# Designing a nanobody against a bacterial P-II family nitrogen regulator

The starting design is a 126-residue nanobody (VHH) whose three CDR loops sit against a helical, glutamate-rich face of the target, a bacterial P-II family nitrogen regulator. Nothing here has been made or assayed; all structures and binding effects are computed.

Target: MKLFVFICNKPEKMEEILEGFLEVGITGATIIDSLGMGRILATEVPIFAGLRKSFFGAATASNKTIISVIREPEKIQAAYHIIEEACGSLDDPGVGIAFTLPVESVKGLMPETE

Starting nanobody: QVQLVESGGGLVQAGDSLRLSCAASGRYSRVFRYAWFRQAPGKEREFVAAIKRYIDKSYYADSVRGRFTISKDNAKNTVNLRMNSLKSEDTAIYYCAALRRVILSDIILPEEVDYWGQGTQVTVSS

The predicted pose of the binder on its target:
């Protein structure tokens, strides 16, 4: 059993990703609004404000993080596939990062669907 | 913007096997399922089998369970239907189908299908 985490730098793709998750039976996902370090530096540290406009444009650094406890390894592989079709290869810059962590114990986990 | 082309239909004897193939071309993003339907003369199109694109999960109509096997090859973007122990009741035009929407049911209704192939005739003689 794993905690699946995707820090998504393409928040406009979130609906497509969640539709795919639902299709493969991943029904317990939480979405967290998040900020990348580049946005914090550009908005909170004045020296970086000009770099933000020059490098990233007006709508940079916004992201969303998906977390979900997933039991079946097959669904984890499907989640990666769904993300990469929606957002592009995770090896490409600007997409985000996905990883899994082992879950030692859990309470309150809802049943997964097929 | 997905095109589906079926092949492999033909005339066979009852008890024979046949393999249908469906080649998908065009833009596959957000295609969630492939399916096979069939339409016998004078009848409505009926669901035969479906396979999810992102996970290895298949579903079958009761009338074909145990005799038909749906499979996919994501590298070639093909969907196959292996039909064993064919009966005269299996005579129909077989259609490949693709869905770009999430549905909650395992059984797919024809009105839920987003893209249809042209169909391939399967005729099973006694």
């Amino acid at each position: 059993m794993k905690l699946f985490v995707f820090i998504c730098n393409k928040p406009e793709k979130m609906e497509e990703i969640l539709e795919g998750f639902l299709e493969v039976g991943i029904t317990g996902a939480t979405i967290i609004d998040s900020l990348g370090m580049g946005r914090i530096l550009a908005t909170e540290v004045p020296i970086f404000a000009g770099l933000r406009k020059s490098f990233f444009g007006a709508a940079t650094a916004s992201n969303k993080t998906i977390i979900s406890v997933i039991r079946e390894p097959e669904k984890i592989q499907a989640a990666y596939h769904i993300i990469e079709e929606a957002c592009g290869s995770l090896d490409d810059p600007g997409v985000g990062i996905a990883f899994t962590l082992p879950v030692e114990s859990v309470k309150g986990l809802m049943p997964e669907t097929e | 913007q997905v095109q589906l082309v079926e092949s492999g239909g033909g005339l066979v004897q009852a008890g024979d096997s046949l393999r249908l193939s469906c080649a998908a071309s065009g833009r596959y993003s957000r295609v969630f399922r492939y399916a096979w339907f069939r339409q016998a003369p004078g009848k409505e199109r009926e669901f035969v089998a479906a396979i999810k694109r992102y996970i290895d999960k298949s579903y079958y109509a009761d009338s074909v369970r145990g005799r038909f096997t749906i499979s996919k090859d994501n590298a070639k973007n093909t969907v196959n239907l292996r039909m064993n122990s064919l009966k005269s009741e299996d005579t129909a035009i077989y259609y490949c189908a693709a869905l770009r929407r999430v549905i909650l049911s395992d059984i797919i209704l024809p009105e839920e299908v987003d893209y249809w192939g042209q169909g391939t005739q399967v005729t099973v003689s006694s």

Numbering runs sequentially along each chain, without an antibody scheme. In CDR1, R30 and R33 form salt bridges with target E19 and E23, while F32 lies over target G20. In CDR2, K52 hydrogen-bonds to target E23's backbone, R53 pairs with target E85, and Y54 and I55 rest on helical side chains. CDR3 places V102 against target E19, L22 and E23.

Each round makes substitutions in the baseline, the best nanobody so far.

## Round 1: R30N/Y59Q

R30 packs against target E16 and pairs with E19; Y59, in CDR2, grazes target E114. What do neutral amides do here?

Result: The variant is a poorer predicted binder, with no reliable pose. Asparagine cannot form arginine's salt bridge, which may contribute.

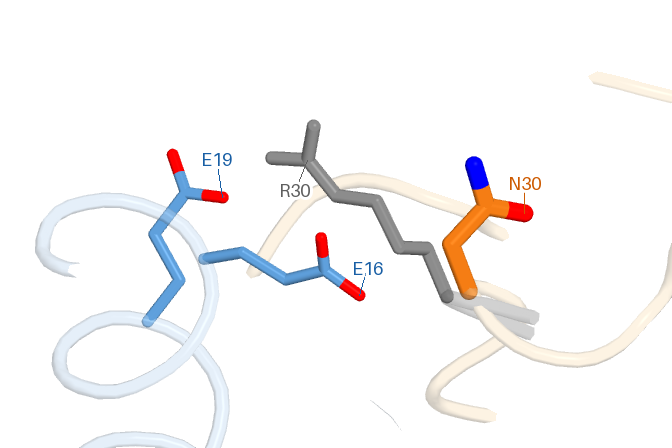
R30N beside target E16 and E19, with the old side chain gray, the new one orange and target residues blue. Each close-up shows one of several predicted models, with close polar atoms joined by dashes; only those that persist from model to model count as bonds in the text.

## Round 2: F32I/D56R

F32 covers target E19, G20 and E23. D56, in CDR2, makes a backbone hydrogen bond to target E74, despite their like charges. How do a branched chain and a charge reversal fare?

Result: Predicted binding is much weaker, and the pose is uncertain. Isoleucine may cover the helix less well than a flat ring.

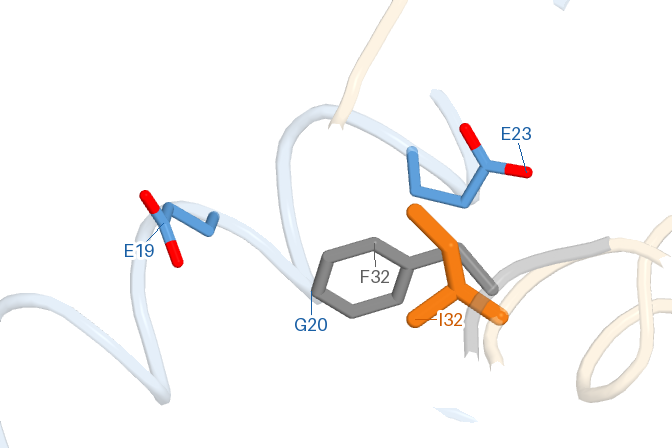
F32I laid onto the baseline's pose, with target E19, G20 and E23.

## Round 3: K52H/D56K

K52 lies along target E23 and bonds to its backbone; D56 neighbors target E74. What if the lysine moves to 56, leaving histidine at 52?

Result: This is a far poorer predicted binder, without a dependable pose. A positive charge near target E74 evidently guarantees no gain.

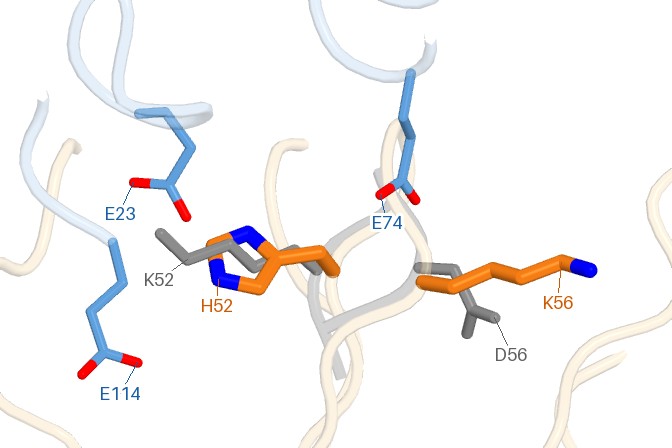
K52H/D56K with target E23, E74 and E114.

## Round 4: Y28L/F32W

Y28, in CDR1, has no consistent contact, while F32 lies across target E19, G20 and E23. What comes of leucine and a larger ring?

Result: The variant is predicted to bind more tightly and becomes the baseline. L28 brushes target E85, and W32 keeps phenylalanine's partners. Glycine has no side chain, so target G20 may leave room that tryptophan fills better, though L28 could also contribute.

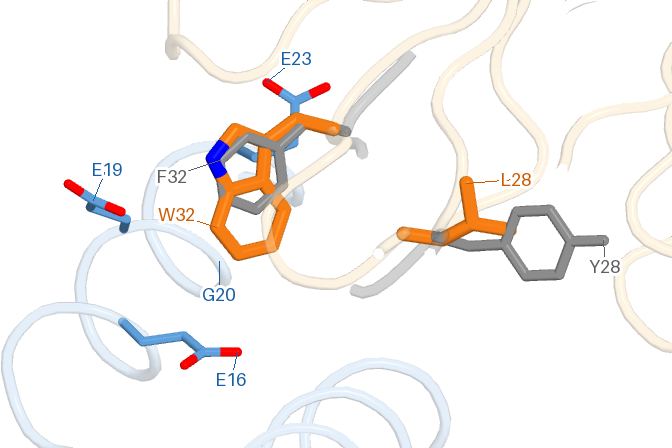
Y28L/F32W with target E16, E19, G20 and E23.

## Round 5: R30L/Y54R

R30 pairs with target E19. Y54 rests on target H81, I82 and E85, hydrogen-bonding to the last. What happens when 30 loses a charge and 54 gains one?

Result: The pair is predicted to be very harmful, leaving no trustworthy pose. Losing a salt bridge and placing charge against hydrophobic target I82 are both plausible costs.

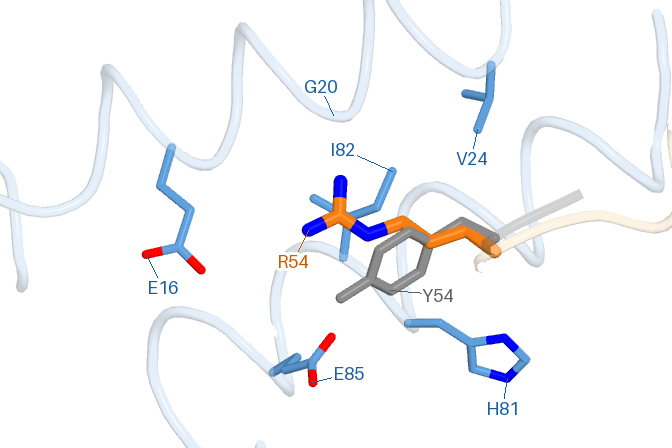
Y54R laid onto the baseline's pose, with target E16, G20, V24, H81, I82 and E85.

## Round 6: Y54F/I103Y

Y54 offers its hydroxyl to target E85, and I103, in CDR3, has no regular partner. What follows from removing that hydroxyl and adding a ring at 103?

Result: This better predicted binder is the new baseline. F54 keeps the packing without the hydrogen bond, Y103 meets target L22, and R30 gains a salt bridge to target E15. The added contacts may outweigh the lost bond.

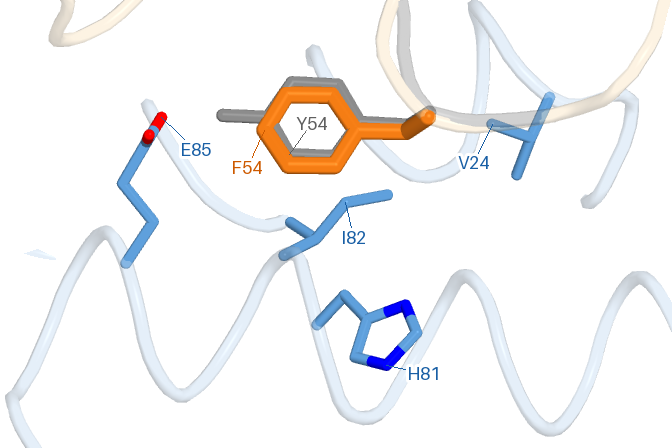
Y54F with target V24, H81, I82 and E85.

## Round 7: W32F/F54H/Y103I

W32 now also reaches target E16, F54 contacts target H81, I82 and E85, and Y103 touches target L22. How do two reversions and a polar ring compare?

Result: Binding is predicted to be far weaker. F32 misses target E16, I103 leaves L22, and R30 loses E15. H54 hydrogen-bonds to target E85 but packs only on I82, suggesting that this bond cannot offset the lost packing.

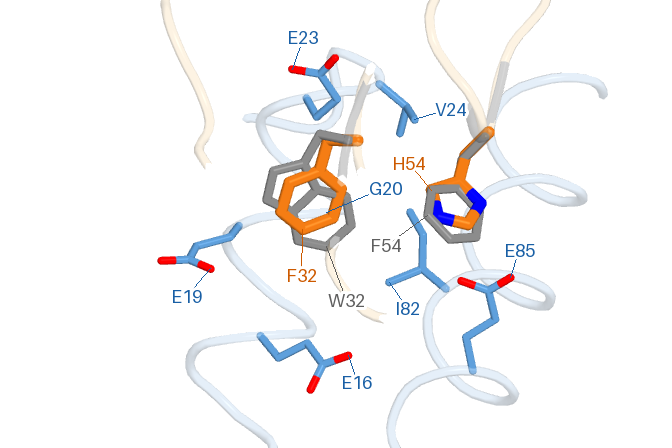
W32F/F54H with target E16, E19, G20, E23, V24, I82 and E85.

## Round 8: W32M/D56P

W32 spans the helix around target G20, and D56's backbone bonds to target E74. What do flexible methionine and rigid proline bring?

Result: Together they are predicted to be very harmful, and no clear pose emerges. Methionine lacks a broad ring, while proline lacks a backbone NH and could distort CDR2.

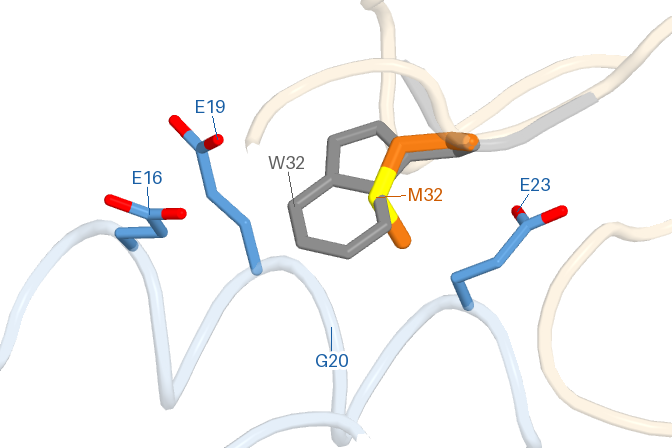
W32M laid onto the baseline's pose, with target E16, E19, G20 and E23.

## Round 9: L28I/S29D

In CDR1, L28 grazes target E85, and S29 grazes both E16 and E85. How much do these light contacts matter?

Result: The variant is predicted to bind much more weakly, with an unresolved pose. Aspartate between two target glutamates would probably be repelled.

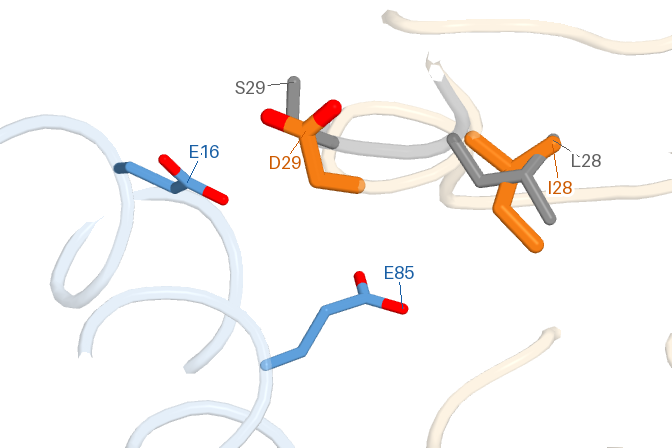
L28I/S29D laid onto the baseline's pose, with target E16 and E85.

## Round 10: L28N/K52H

L28 sits lightly on target E85, and K52 bonds to target E23's backbone. What do asparagine and histidine change?

Result: Predicted binding weakens. N28 still brushes target E85, and H52 both packs against and hydrogen-bonds to E23. Losing lysine's charge may matter, but the contacts give no clear explanation.

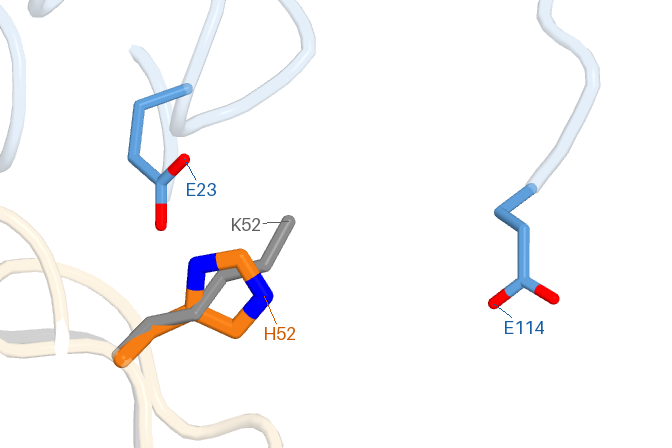
K52H with target E23 and E114.

## Round 11: S29D/Y103W

S29 lies near target E16 and E85, and Y103 rests on target L22. How does aspartate fare alongside a bigger CDR3 ring?

Result: It makes a much poorer predicted binder, with no settled pose. S29D recurs from round 9, pointing toward repulsion, although tryptophan may also fit badly.

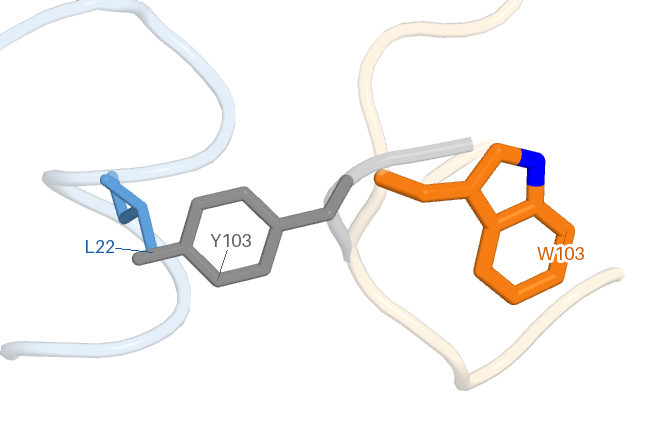
Y103W laid onto the baseline's pose, with target L22.

## Round 12: S29E/F54L/V102I

S29 borders target E16 and E85, F54 covers target H81, I82 and E85, and V102 meets target E19, L22 and E23. What do a longer acid and two reshaped hydrophobic residues do?

Result: The combination is predicted to be very harmful and yields no reliable pose. An acid at 29 is again suspect, but so are the packing changes.

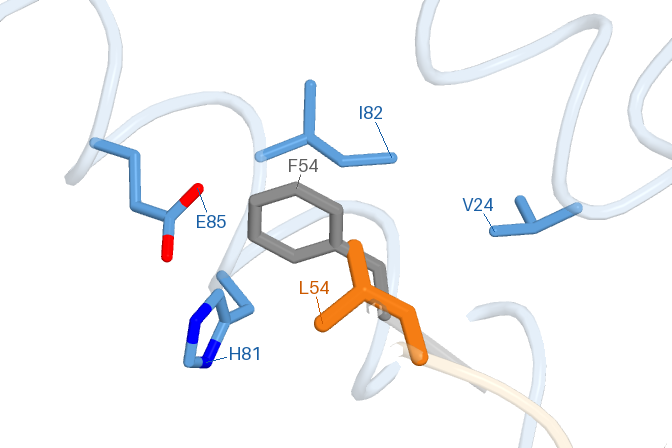
F54L with target V24, H81, I82 and E85.

## Round 13: R30V/I55L

R30 pairs with target E15 and E19, while I55 nestles against target V24, E74 and K75. Can valine and leucine stand in?

Result: Much weaker binding is predicted, and the pose is doubtful. Valine forfeits the salt bridges, and leucine's different branching may fit less well.

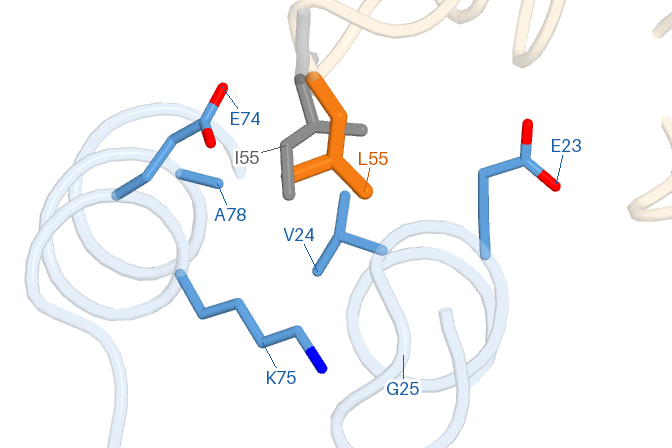
I55L laid onto the baseline's pose, with target E23, V24, G25, E74, K75 and A78.

## Round 14: S29N/K57V/L104M

S29 grazes target E16 and E85. K57, in CDR2, paired with target E114 at the start but now only skims it; L104, in CDR3, has no stable contact. What do changes at these margins do?

Result: The trio is predicted to be helpful and joins the baseline. N29 hydrogen-bonds to target E16 and to E85's backbone, V57 and M104 make no lasting contact, and D56 loses both its bond and its like-charge proximity to target E74. The neutral donor at 29 is a likely, though unisolated, contributor.

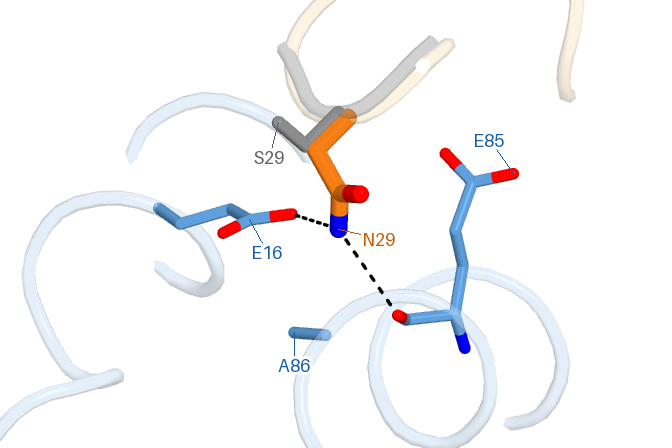
S29N with target E16, E85 and A86.

## Round 15: N29S/W32Y

N29 links target E16 and E85, and W32 now adds a hydrogen bond to target E19. How do serine and tyrosine compare?

Result: The variant is a far poorer predicted binder. S29 merely brushes its neighbors, and R30 stops packing against target E15. Y32 bonds to target E19 and E16's backbone but no longer packs on E16, so its polar contacts apparently cannot cover the losses.

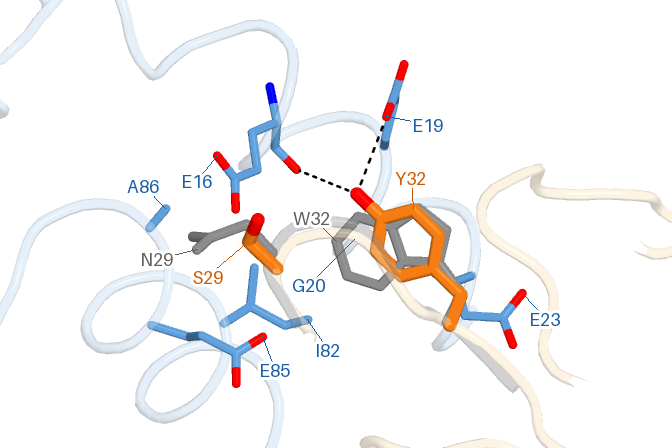
N29S/W32Y with target E16, E19, G20, E23, I82, E85 and A86.

## Round 16: R30Q/R53L/I55L

R30 pairs with target E15 and E19, R53 pairs with target E85, and I55 contacts target V24, E74 and K75. What happens with both arginines neutralized and leucine at 55?

Result: Predicted binding falls steeply, with no credible pose. Losing salt bridges on two helices is a likely cost, though I55L may share the blame.

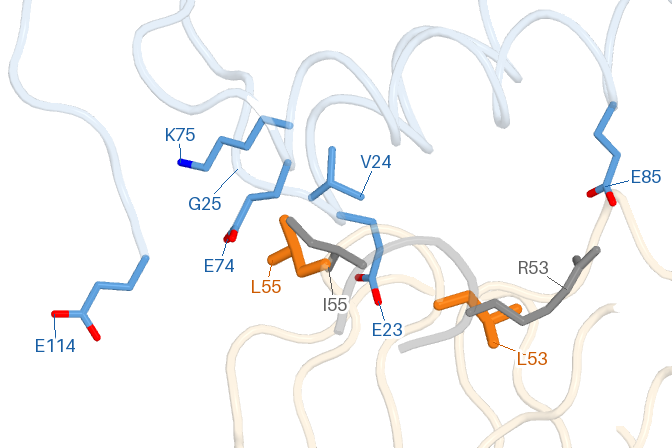
R53L/I55L laid onto the baseline's pose, with target E23, V24, G25, E74, K75, E85 and E114.

## Round 17: W32H/F54I

W32 covers the region around target G20, and F54 that around target I82. What do smaller side chains do at both sites?

Result: This variant is predicted to bind far more weakly and cannot be placed reliably. Both substitutions probably reduce the surface covered.

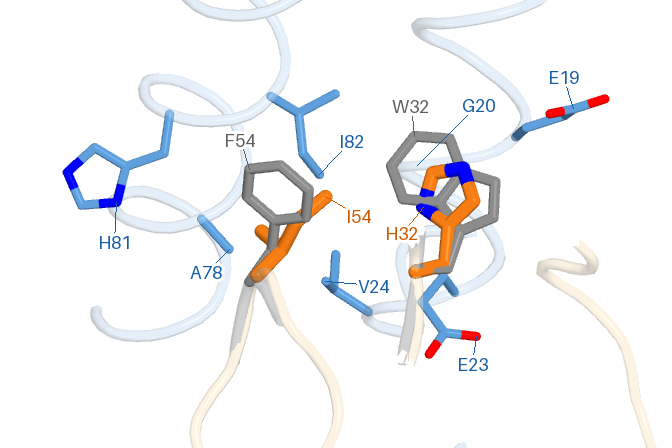
W32H/F54I laid onto the baseline's pose, with target E19, G20, E23, V24, A78, H81 and I82.

## Round 18: W32F/V57E

W32 contacts target E16, G20 and E23 and hydrogen-bonds to E19; V57 has no consistent partner. How do phenylalanine and glutamate fare?

Result: The pair is predicted to be harmful. F32 loses the packing on target E16 and the bond to E19, while E57 brings like charge near target E74. Either could explain the drop.

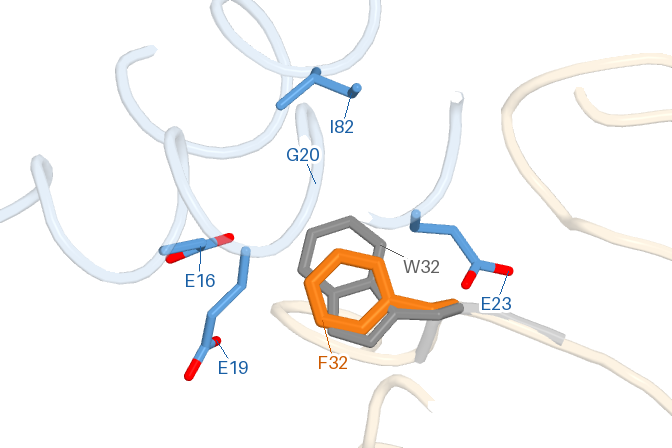
W32F with target E16, E19, G20, E23 and I82.

## The final design

The best design comes from round 14 and carries Y28L/S29N/F32W/Y54F/K57V/I103Y/L104M. It is predicted to bind much more tightly than the start, with a confidently modelled interface.

Final nanobody: QVQLVESGGGLVQAGDSLRLSCAASGRLNRVWRYAWFRQAPGKEREFVAAIKRFIDVSYYADSVRGRFTISKDNAKNTVNLRMNSLKSEDTAIYYCAALRRVYMSDIILPEEVDYWGQGTQVTVSS

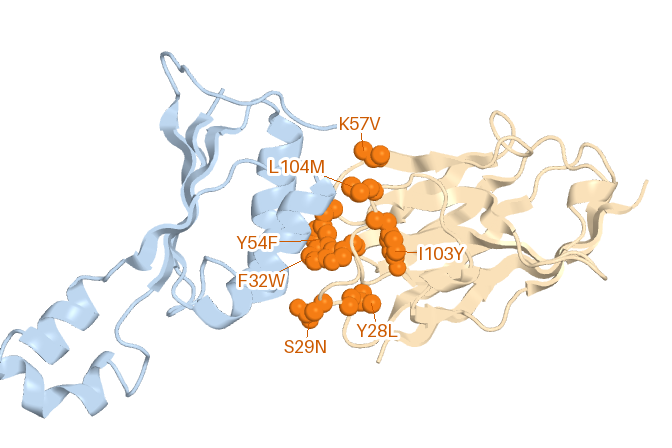
The final complex, with the target pale blue, the nanobody pale orange and side chains that differ from the start as orange spheres.

## What this target wants

Since substitutions always come in groups, preferences at single positions are inferences. The predictions favor broad rings on the helices: tryptophan at binder position 32 over target G20, and phenylalanine at 54 against target H81 and I82. I55 and V102 add hydrophobic packing at target V24 and L22, and tyrosine at 103 accompanies a predicted gain.

The target's glutamates call for positive charges and hydrogen-bond donors. The favored design keeps R30 for target E15 and E19, R33 and K52 for target E23, and R53 for target E85, with neutral N29 linking target E16 and E85.

The predictions argue against acids at 29 or 57, neutral replacements for R30, histidine at 52, smaller side chains at 32, and polar or aliphatic replacements for F54. Leucine at 55, and arginine, lysine or proline at 56, appear only in much poorer predicted binders, so even this acidic surface does not reward positive charge everywhere.